The target is the thiamine biosynthesis protein ThiS from Saprospira grandis.

Target sequence: MLQDSHTYAIKEPPKLLSSMPNAIQIFLNGQAMSCPQNYSLFQLLQQLKKENEGGLALALNQEVIPKALWANTFLKNQDQVLLITATQGG

Starting binder: QEFFFFSNAYLFEAKRFVSHMVAKFRNKEKMSIKEYKQAFKVVQKVFKKNPEFYEELSERMQKDLKKIEKYLKENQ

A model of the two together, with the target as the first chain:
Amino acid sequence: MLQDSHTYAIKEPPKLLSSMPNAIQIFLNGQAMSCPQNYSLFQLLQQLKKENEGGLALALNQEVIPKALWANTFLKNQDQVLLITATQGG
Amino acid sequence: QEFFFFSNAYLFEAKRFVSHMVAKFRNKEKMSIKEYKQAFKVVQKVFKKNPEFYEELSERMQKDLKKIEKYLKENQ
Repeated sequence: MLQDSHTYAIKEPPKLLSSMPNAIQIFLNGQAMSCPQNYSLFQLLQQLKKENEGGLALALNQEVIPKALWANTFLKNQDQVLLITATQGG
Repeated sequence: QEFFFFSNAYLFEAKRFVSHMVAKFRNKEKMSIKEYKQAFKVVQKVFKKNPEFYEELSERMQKDLKKIEKYLKENQ
């Protein structure tokens, strides 16, 4: 995604690009994206509309995270999330 | 026994993660080489932290993991 560009700070759009003062950057399958500070893995899945999708496996910073822990595992800046979906034949 | 149950849940999910990666590889499902590299690193870390985990995988799964490793080495 969306990149914040601080080189434009002299001009004053309202803080729209930085209007999430507690926003963090994470990487989902290698793709940078922004999310709110203190977002859980479950909330991330809700944003992706995958919270009810069966057959997901998830790793955070190369650690497998069981589904039971998704709602209580919180993202930090620069976290690496890897999401693997089941095969379509599954 | 809650610690034991939690540990089993982790290893169950780790097996699911390995199975998903292997299944996509067998079926030539659309995962990029970069995504396979990332997934394989997760799997290697699981093996490093849980040495008995690899030995408890089926022989077929072990073979498929070696094929994936070879594929990744050949495709950087």

All structures and binding effects described here are computed by a model rather than measured.

## Variant 1

Binder Q38 rests against target L82, while binder A39 only grazes target L82 and I84. What do the replacements Q38→F and A39→I do together?

Prediction: They are expected to diminish binding, so the starting design remains the baseline. Both new residues contact L82, and F38 also reaches target N29 and G30. However, binder R16 and H20 lose hydrogen bonds to the target backbone, suggesting that added bulk on helix 2 disturbs helix 1.

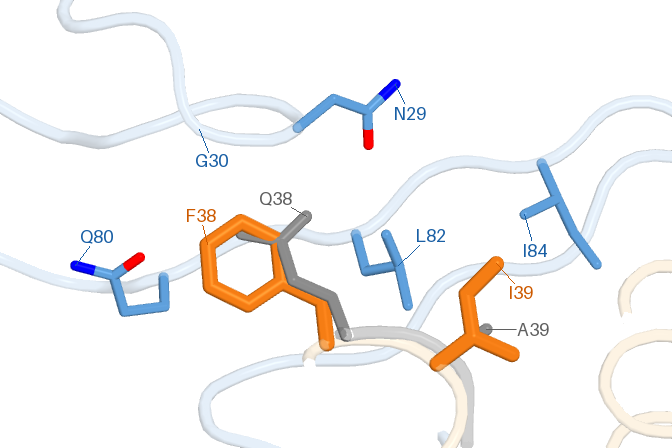
Q38→F and A39→I, with old side chains in gray, new ones in orange and target residues, including N29, G30 and L82, in blue. Throughout, dashed lines are the polar contacts of just the one model drawn; only those that persist from model to model count as bonds in the text.

## Variant 2

In binder helix 1, K24 contacts target I84 and T85 and hydrogen-bonds to the T85 backbone. How does K24→Q fare?

Prediction: Modelled affinity increases, and this variant becomes the baseline. Q24 keeps the hydrogen bond but gives up the packing. A neutral amide may serve this backbone site without the cost of partly burying a charge.

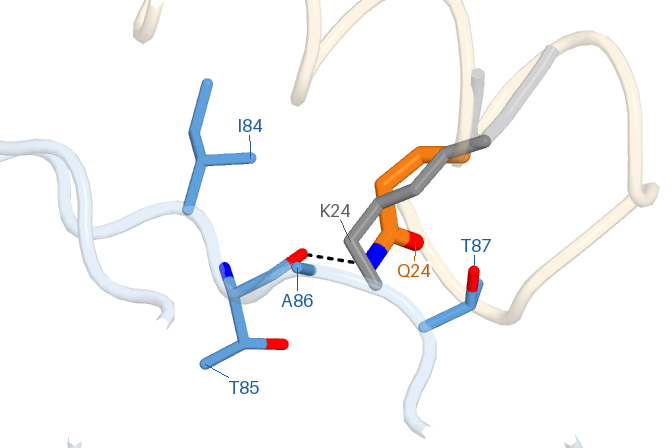
K24→Q beside target I84, T85 and A86.

## Variant 3

Binder E13, also in helix 1, lies against target V64 and P66. What follows from E13→M?

Prediction: Computed affinity is about the same, and the baseline stands. Methionine adds contacts with target A57 and K67, but binder H20 loses its own with target L56 and A57, perhaps offsetting the gain.

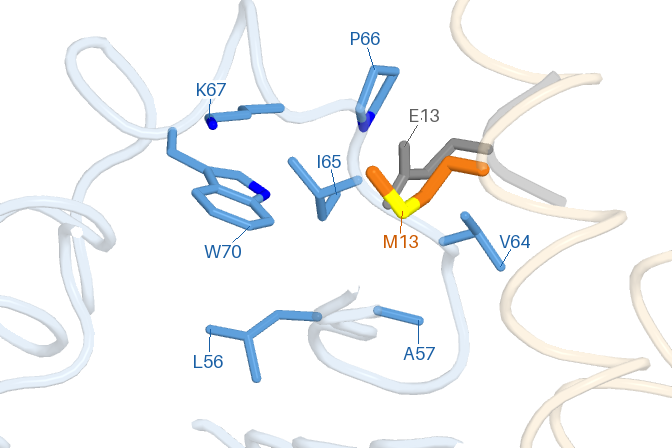
E13→M near target A57, V64, P66 and K67.

## Variant 4

Binder E13 touches target V64 and P66, and binder loop residue E29 touches target T87. What happens with E13→Y and E29→D?

Prediction: Expected binding hardly changes, and neither replacement is kept. Y13 lies against target P66 and K67, while the shorter D29 has no lasting contact. Neither glutamate appears essential, although opposing effects could cancel.

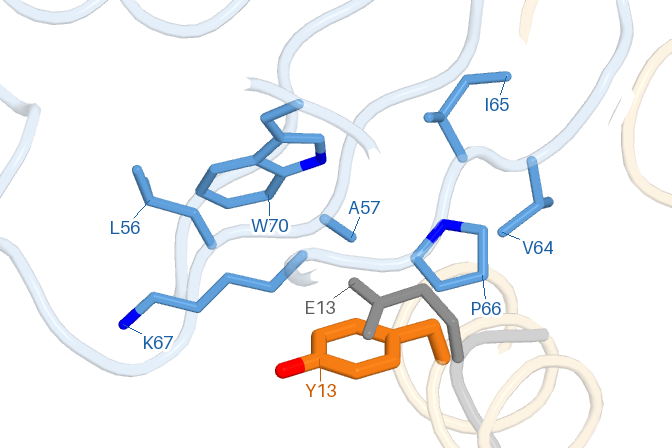
E13→Y near target V64, P66 and K67.

## Variant 5

Binder H20 sits among target G55, L56, A57, I84, T85 and A86, hydrogen-bonding to the G55 backbone. Binder V42, in helix 2, meets target A59 and Q62. How do H20→L and V42→T fare?

Prediction: The pair is predicted to boost binding and joins Q24 in the baseline. L20 keeps most of the packing without the hydrogen bond, and T42 meets target Q62 and E63. Binder K45 trades its salt bridge with E63 for a hydrogen bond to Q62. Leucine plausibly suits its largely nonpolar patch and threonine its polar neighbors, but their contributions cannot be separated.

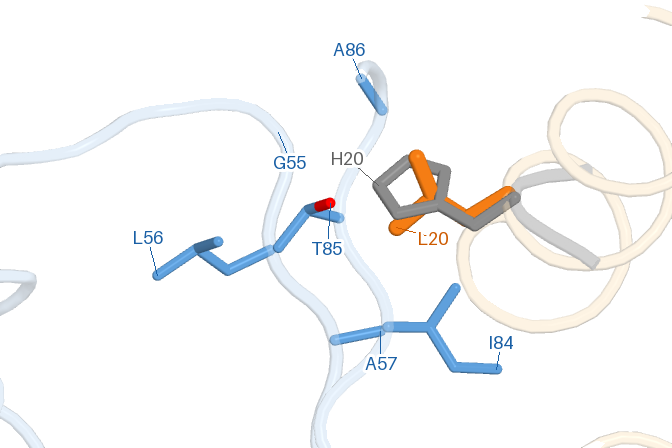
H20→L among target G55, L56, A57, I84 and A86.

## Variant 6

Binder A39, within helix 2, makes only glancing contact with target L82 and I84. What does A39→G do?

Prediction: Computed affinity decreases sharply, so alanine stays. G39 just brushes L82, and binder Y10 and K45 lose interactions with target V64 and Q62, respectively. Glycine probably destabilizes the helix and removes a methyl group that supports the surrounding packing.

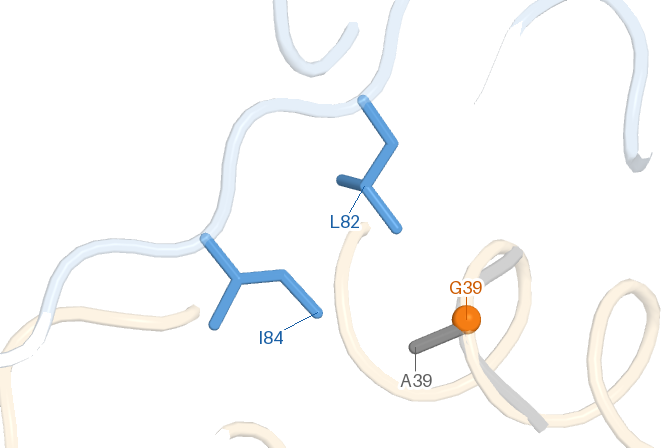
A39→G beside target L82 and I84.

## Variant 7

Farther along helix 2, binder K45 lies against target Q62 and hydrogen-bonds to it. What is the effect of K45→R?

Prediction: Modelled affinity holds steady, and lysine is retained. Arginine stays against Q62, bonds to its backbone and forms a salt bridge with target E63. Either long, positive side chain seems to suit this polar site.

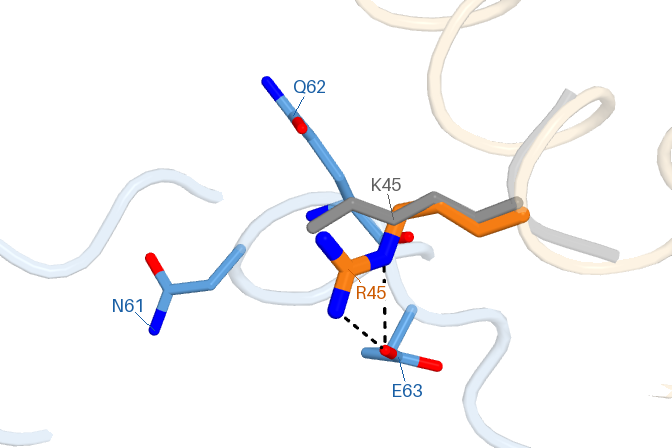
K45→R beside target N61, Q62 and E63.

## Variant 8

In helix 2, binder K34 skims target G30, and binder A39 skims target L82 and I84. What comes of combining K34→R with A39→G?

Prediction: The combination is predicted to diminish binding greatly and is dropped. R34 settles against G30 and bonds to its backbone, while G39 only grazes L82. Glycine is the likely cause, since it produces a large loss on its own.

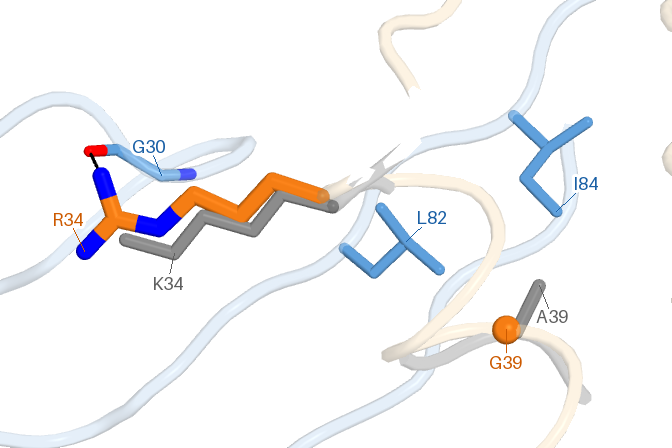
K34→R and A39→G with target G30, L82 and I84.

## Variant 9

Binder K66, in helix 4, has no stable contact with the target. How does K66→E compare with the baseline?

Prediction: Expected affinity is essentially unchanged, and K66 stays. E66 also makes no lasting contact, which probably explains why the charge reversal is tolerated.

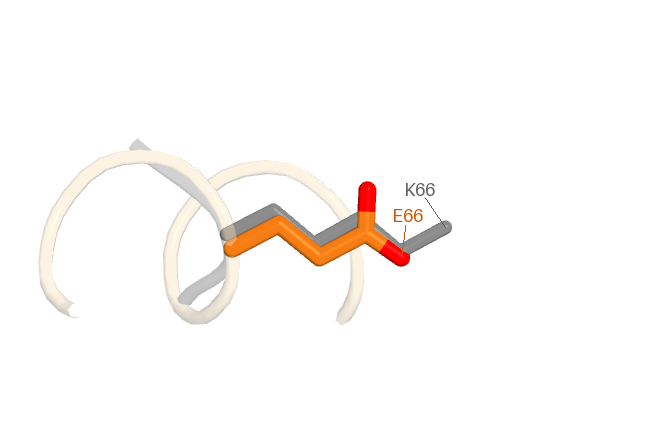
K66→E, with no target residue close enough to draw.

## Variant 10

Binder E29 lightly brushes target T87 and Q88, as binder K34 does target G30. What do E29→L and K34→S do?

Prediction: They leave predicted binding about level and are not carried forward. Neither new residue holds a contact with the target, suggesting that the old, peripheral contacts contribute little.

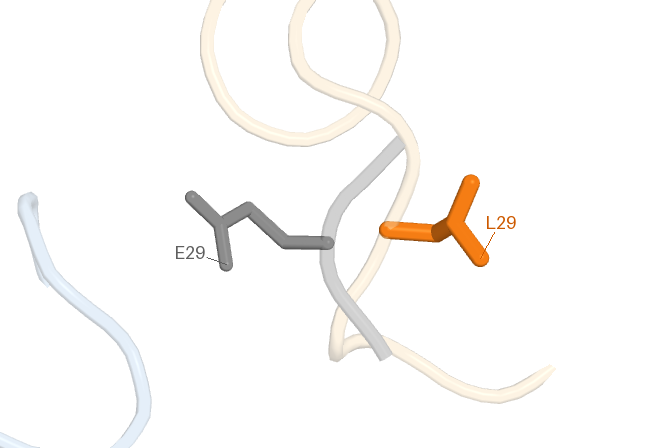
E29→L, with the old binder overlaid on the new pose and no target residue near enough to draw.

## Variant 11

From helix 1, binder F17 covers target A57, A59, V64, L82 and I84. What follows from F17→V?

Prediction: Modelled affinity decreases, so phenylalanine remains. Valine scarcely reaches A57, V64 and I84. Though hydrophobic, it is probably too small to cover this nonpolar surface, and it is less suited to a helix.

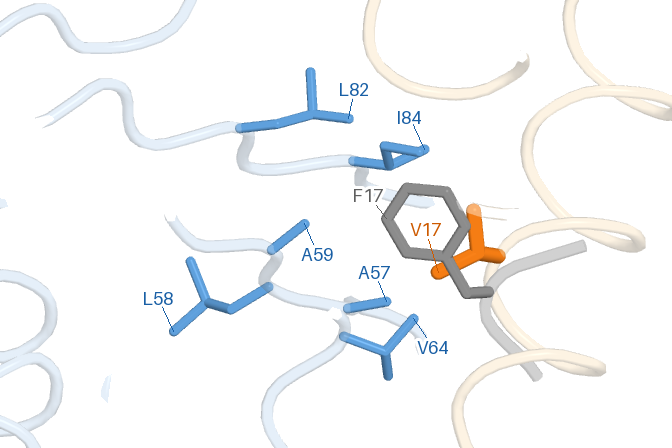
F17→V facing target A57, A59, V64, L82 and I84.

## Variant 12

Binder E35, in helix 2, contacts target N29 and L82 and hydrogen-bonds to N29. How does E35→I fare?

Prediction: This replacement is expected to diminish binding and is set aside. Isoleucine still touches N29 but loses the hydrogen bond and the L82 contact. The site appears to prefer a polar partner for the asparagine.

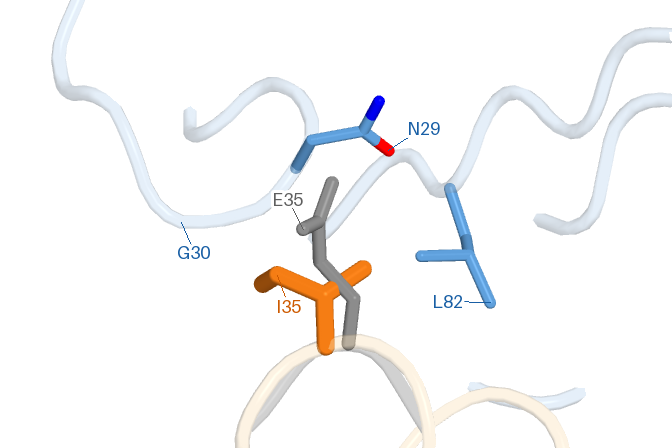
E35→I near target N29, G30 and L82.

## Variant 13

Binder loop residue M31 makes marginal contact with target I84 only from the side of the site, as does binder M21 from helix 1, while binder V46 in helix 2 grazes target V64. What happens with M21→R and V46→L?

Prediction: Computed affinity decreases steeply, and the baseline stands. The model cannot place this binder reliably, so contacts offer no explanation. A buried charge or crowding between the helices is possible, but neither replacement is tested alone.

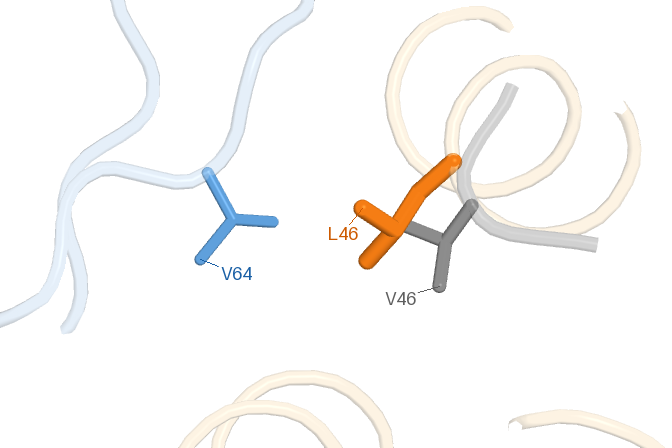
V46→L near target V64, with the variant overlaid on the earlier design's pose.

## Variant 14

In the loop after helix 1, binder M31 only just reaches target I84. What does M31→F do?

Prediction: Expected affinity decreases, and methionine is kept. The ring presses against target L82 and I84, while binder E35 loses its contact with L82. The extra bulk may crowd a useful neighbor.

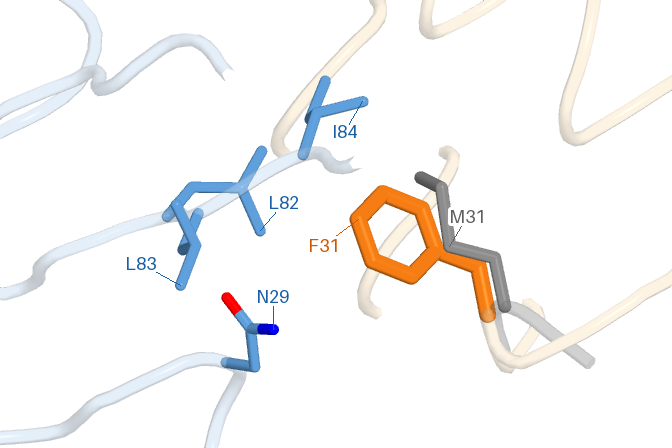
M31→F near target N29, L82 and I84.

## Variant 15

Binder F17 spans target A57, A59, V64, L82 and I84, while binder E29 skims target T87 and Q88. How do F17→I and E29→M fare?

Prediction: Together they are predicted to diminish binding, and neither is adopted. I17 retains only V64, and M29 rests on Q88. Lost coverage at position 17 is the likelier cause, given the similar result with valine.

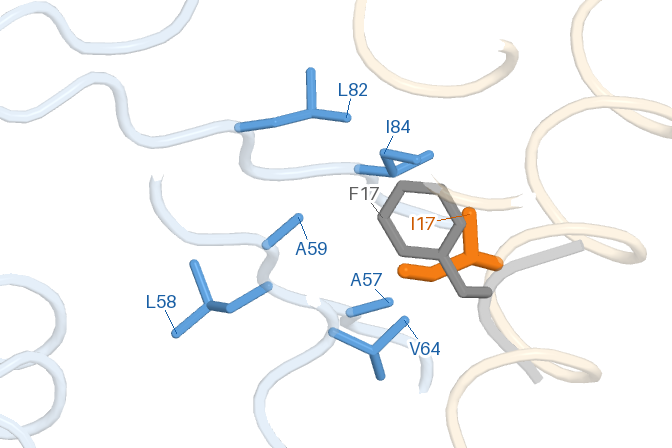
F17→I facing target A57, A59, V64, L82 and I84.

## Variant 16

Binder R16, in helix 1, hydrogen-bonds to the backbone of target L56, and binder K45 bonds to target Q62. What comes of R16→K with K45→R?

Prediction: There is little change in modelled affinity, so the baseline is retained. K16 preserves the L56 bond and touches target G55, while R45 again engages target Q62 and E63. Both replacements conserve charge and hydrogen bonding, which probably explains the tolerance.

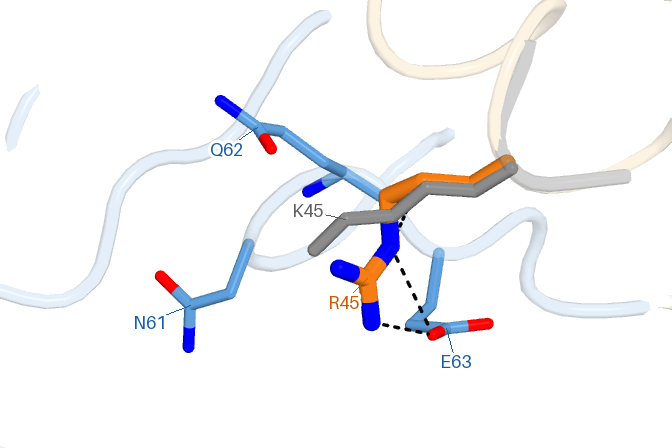
K45→R with target N61, Q62 and E63.

## Variant 17

Binder K45 meets target Q62 through both packing and a hydrogen bond. What is the effect of K45→W?

Prediction: Computed affinity decreases greatly, and lysine stays. Tryptophan finds no stable contact, and the binder shifts, parting its Y10 from target V64 and its L20 from target G55 and L56. A bulky, uncharged ring seems ill suited to a polar site that accepts lysine or arginine.

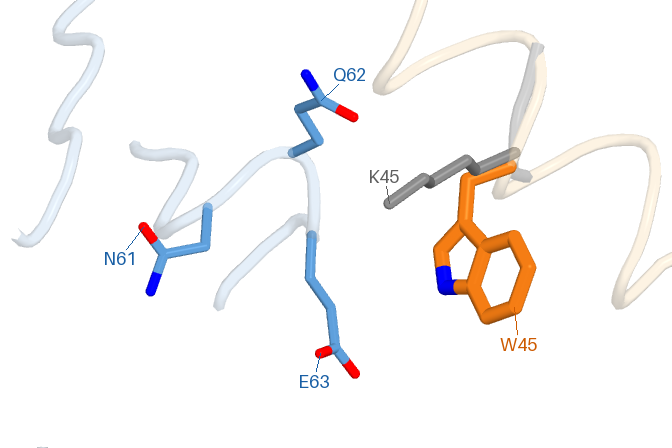
K45→W beside target N61, Q62 and E63.

## What the target wants

The best design is variant 5, which carries K24→Q, H20→L and V42→T. Its predicted affinity is far higher than that of the starting binder, and its interface is modelled with confidence.

Final binder: QEFFFFSNAYLFEAKRFVSLMVAQFRNKEKMSIKEYKQAFKTVQKVFKKNPEFYEELSERMQKDLKKIEKYLKENQ

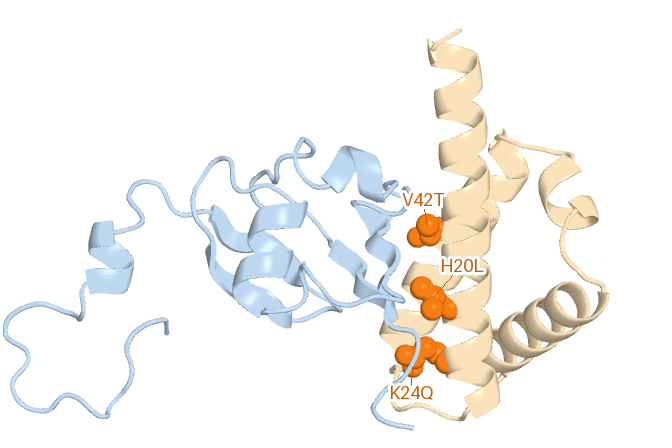
The final complex, with the target in pale blue, the binder in pale orange and side chains that differ from the start as orange spheres.

The predictions favor a hydrophobic center on binder helix 1: a large aromatic F17 over target A57, A59, V64, L82 and I84, with L20 alongside. Leucine at 20 is supported only in combination with threonine at 42, which faces target Q62 and E63. Binder F6 and Y10 extend the packing, though neither is varied.

Around this center, they favor polar binder residues: glutamine at 24 for the target T85 backbone, glutamate at 35 for target N29, and lysine or arginine at 16 and 45 for target L56 and Q62, respectively. Binder positions 13, 29, 34 and 66 appear more tolerant.

The predictions argue against smaller branched residues at binder position 17, glycine at 39, tryptophan at 45, isoleucine at 35 and phenylalanine at 31, as well as the pairs Q38→F with A39→I and M21→R with V46→L. Extra contacts do not guarantee higher predicted affinity, and a residue that hardly meets the target can still matter greatly.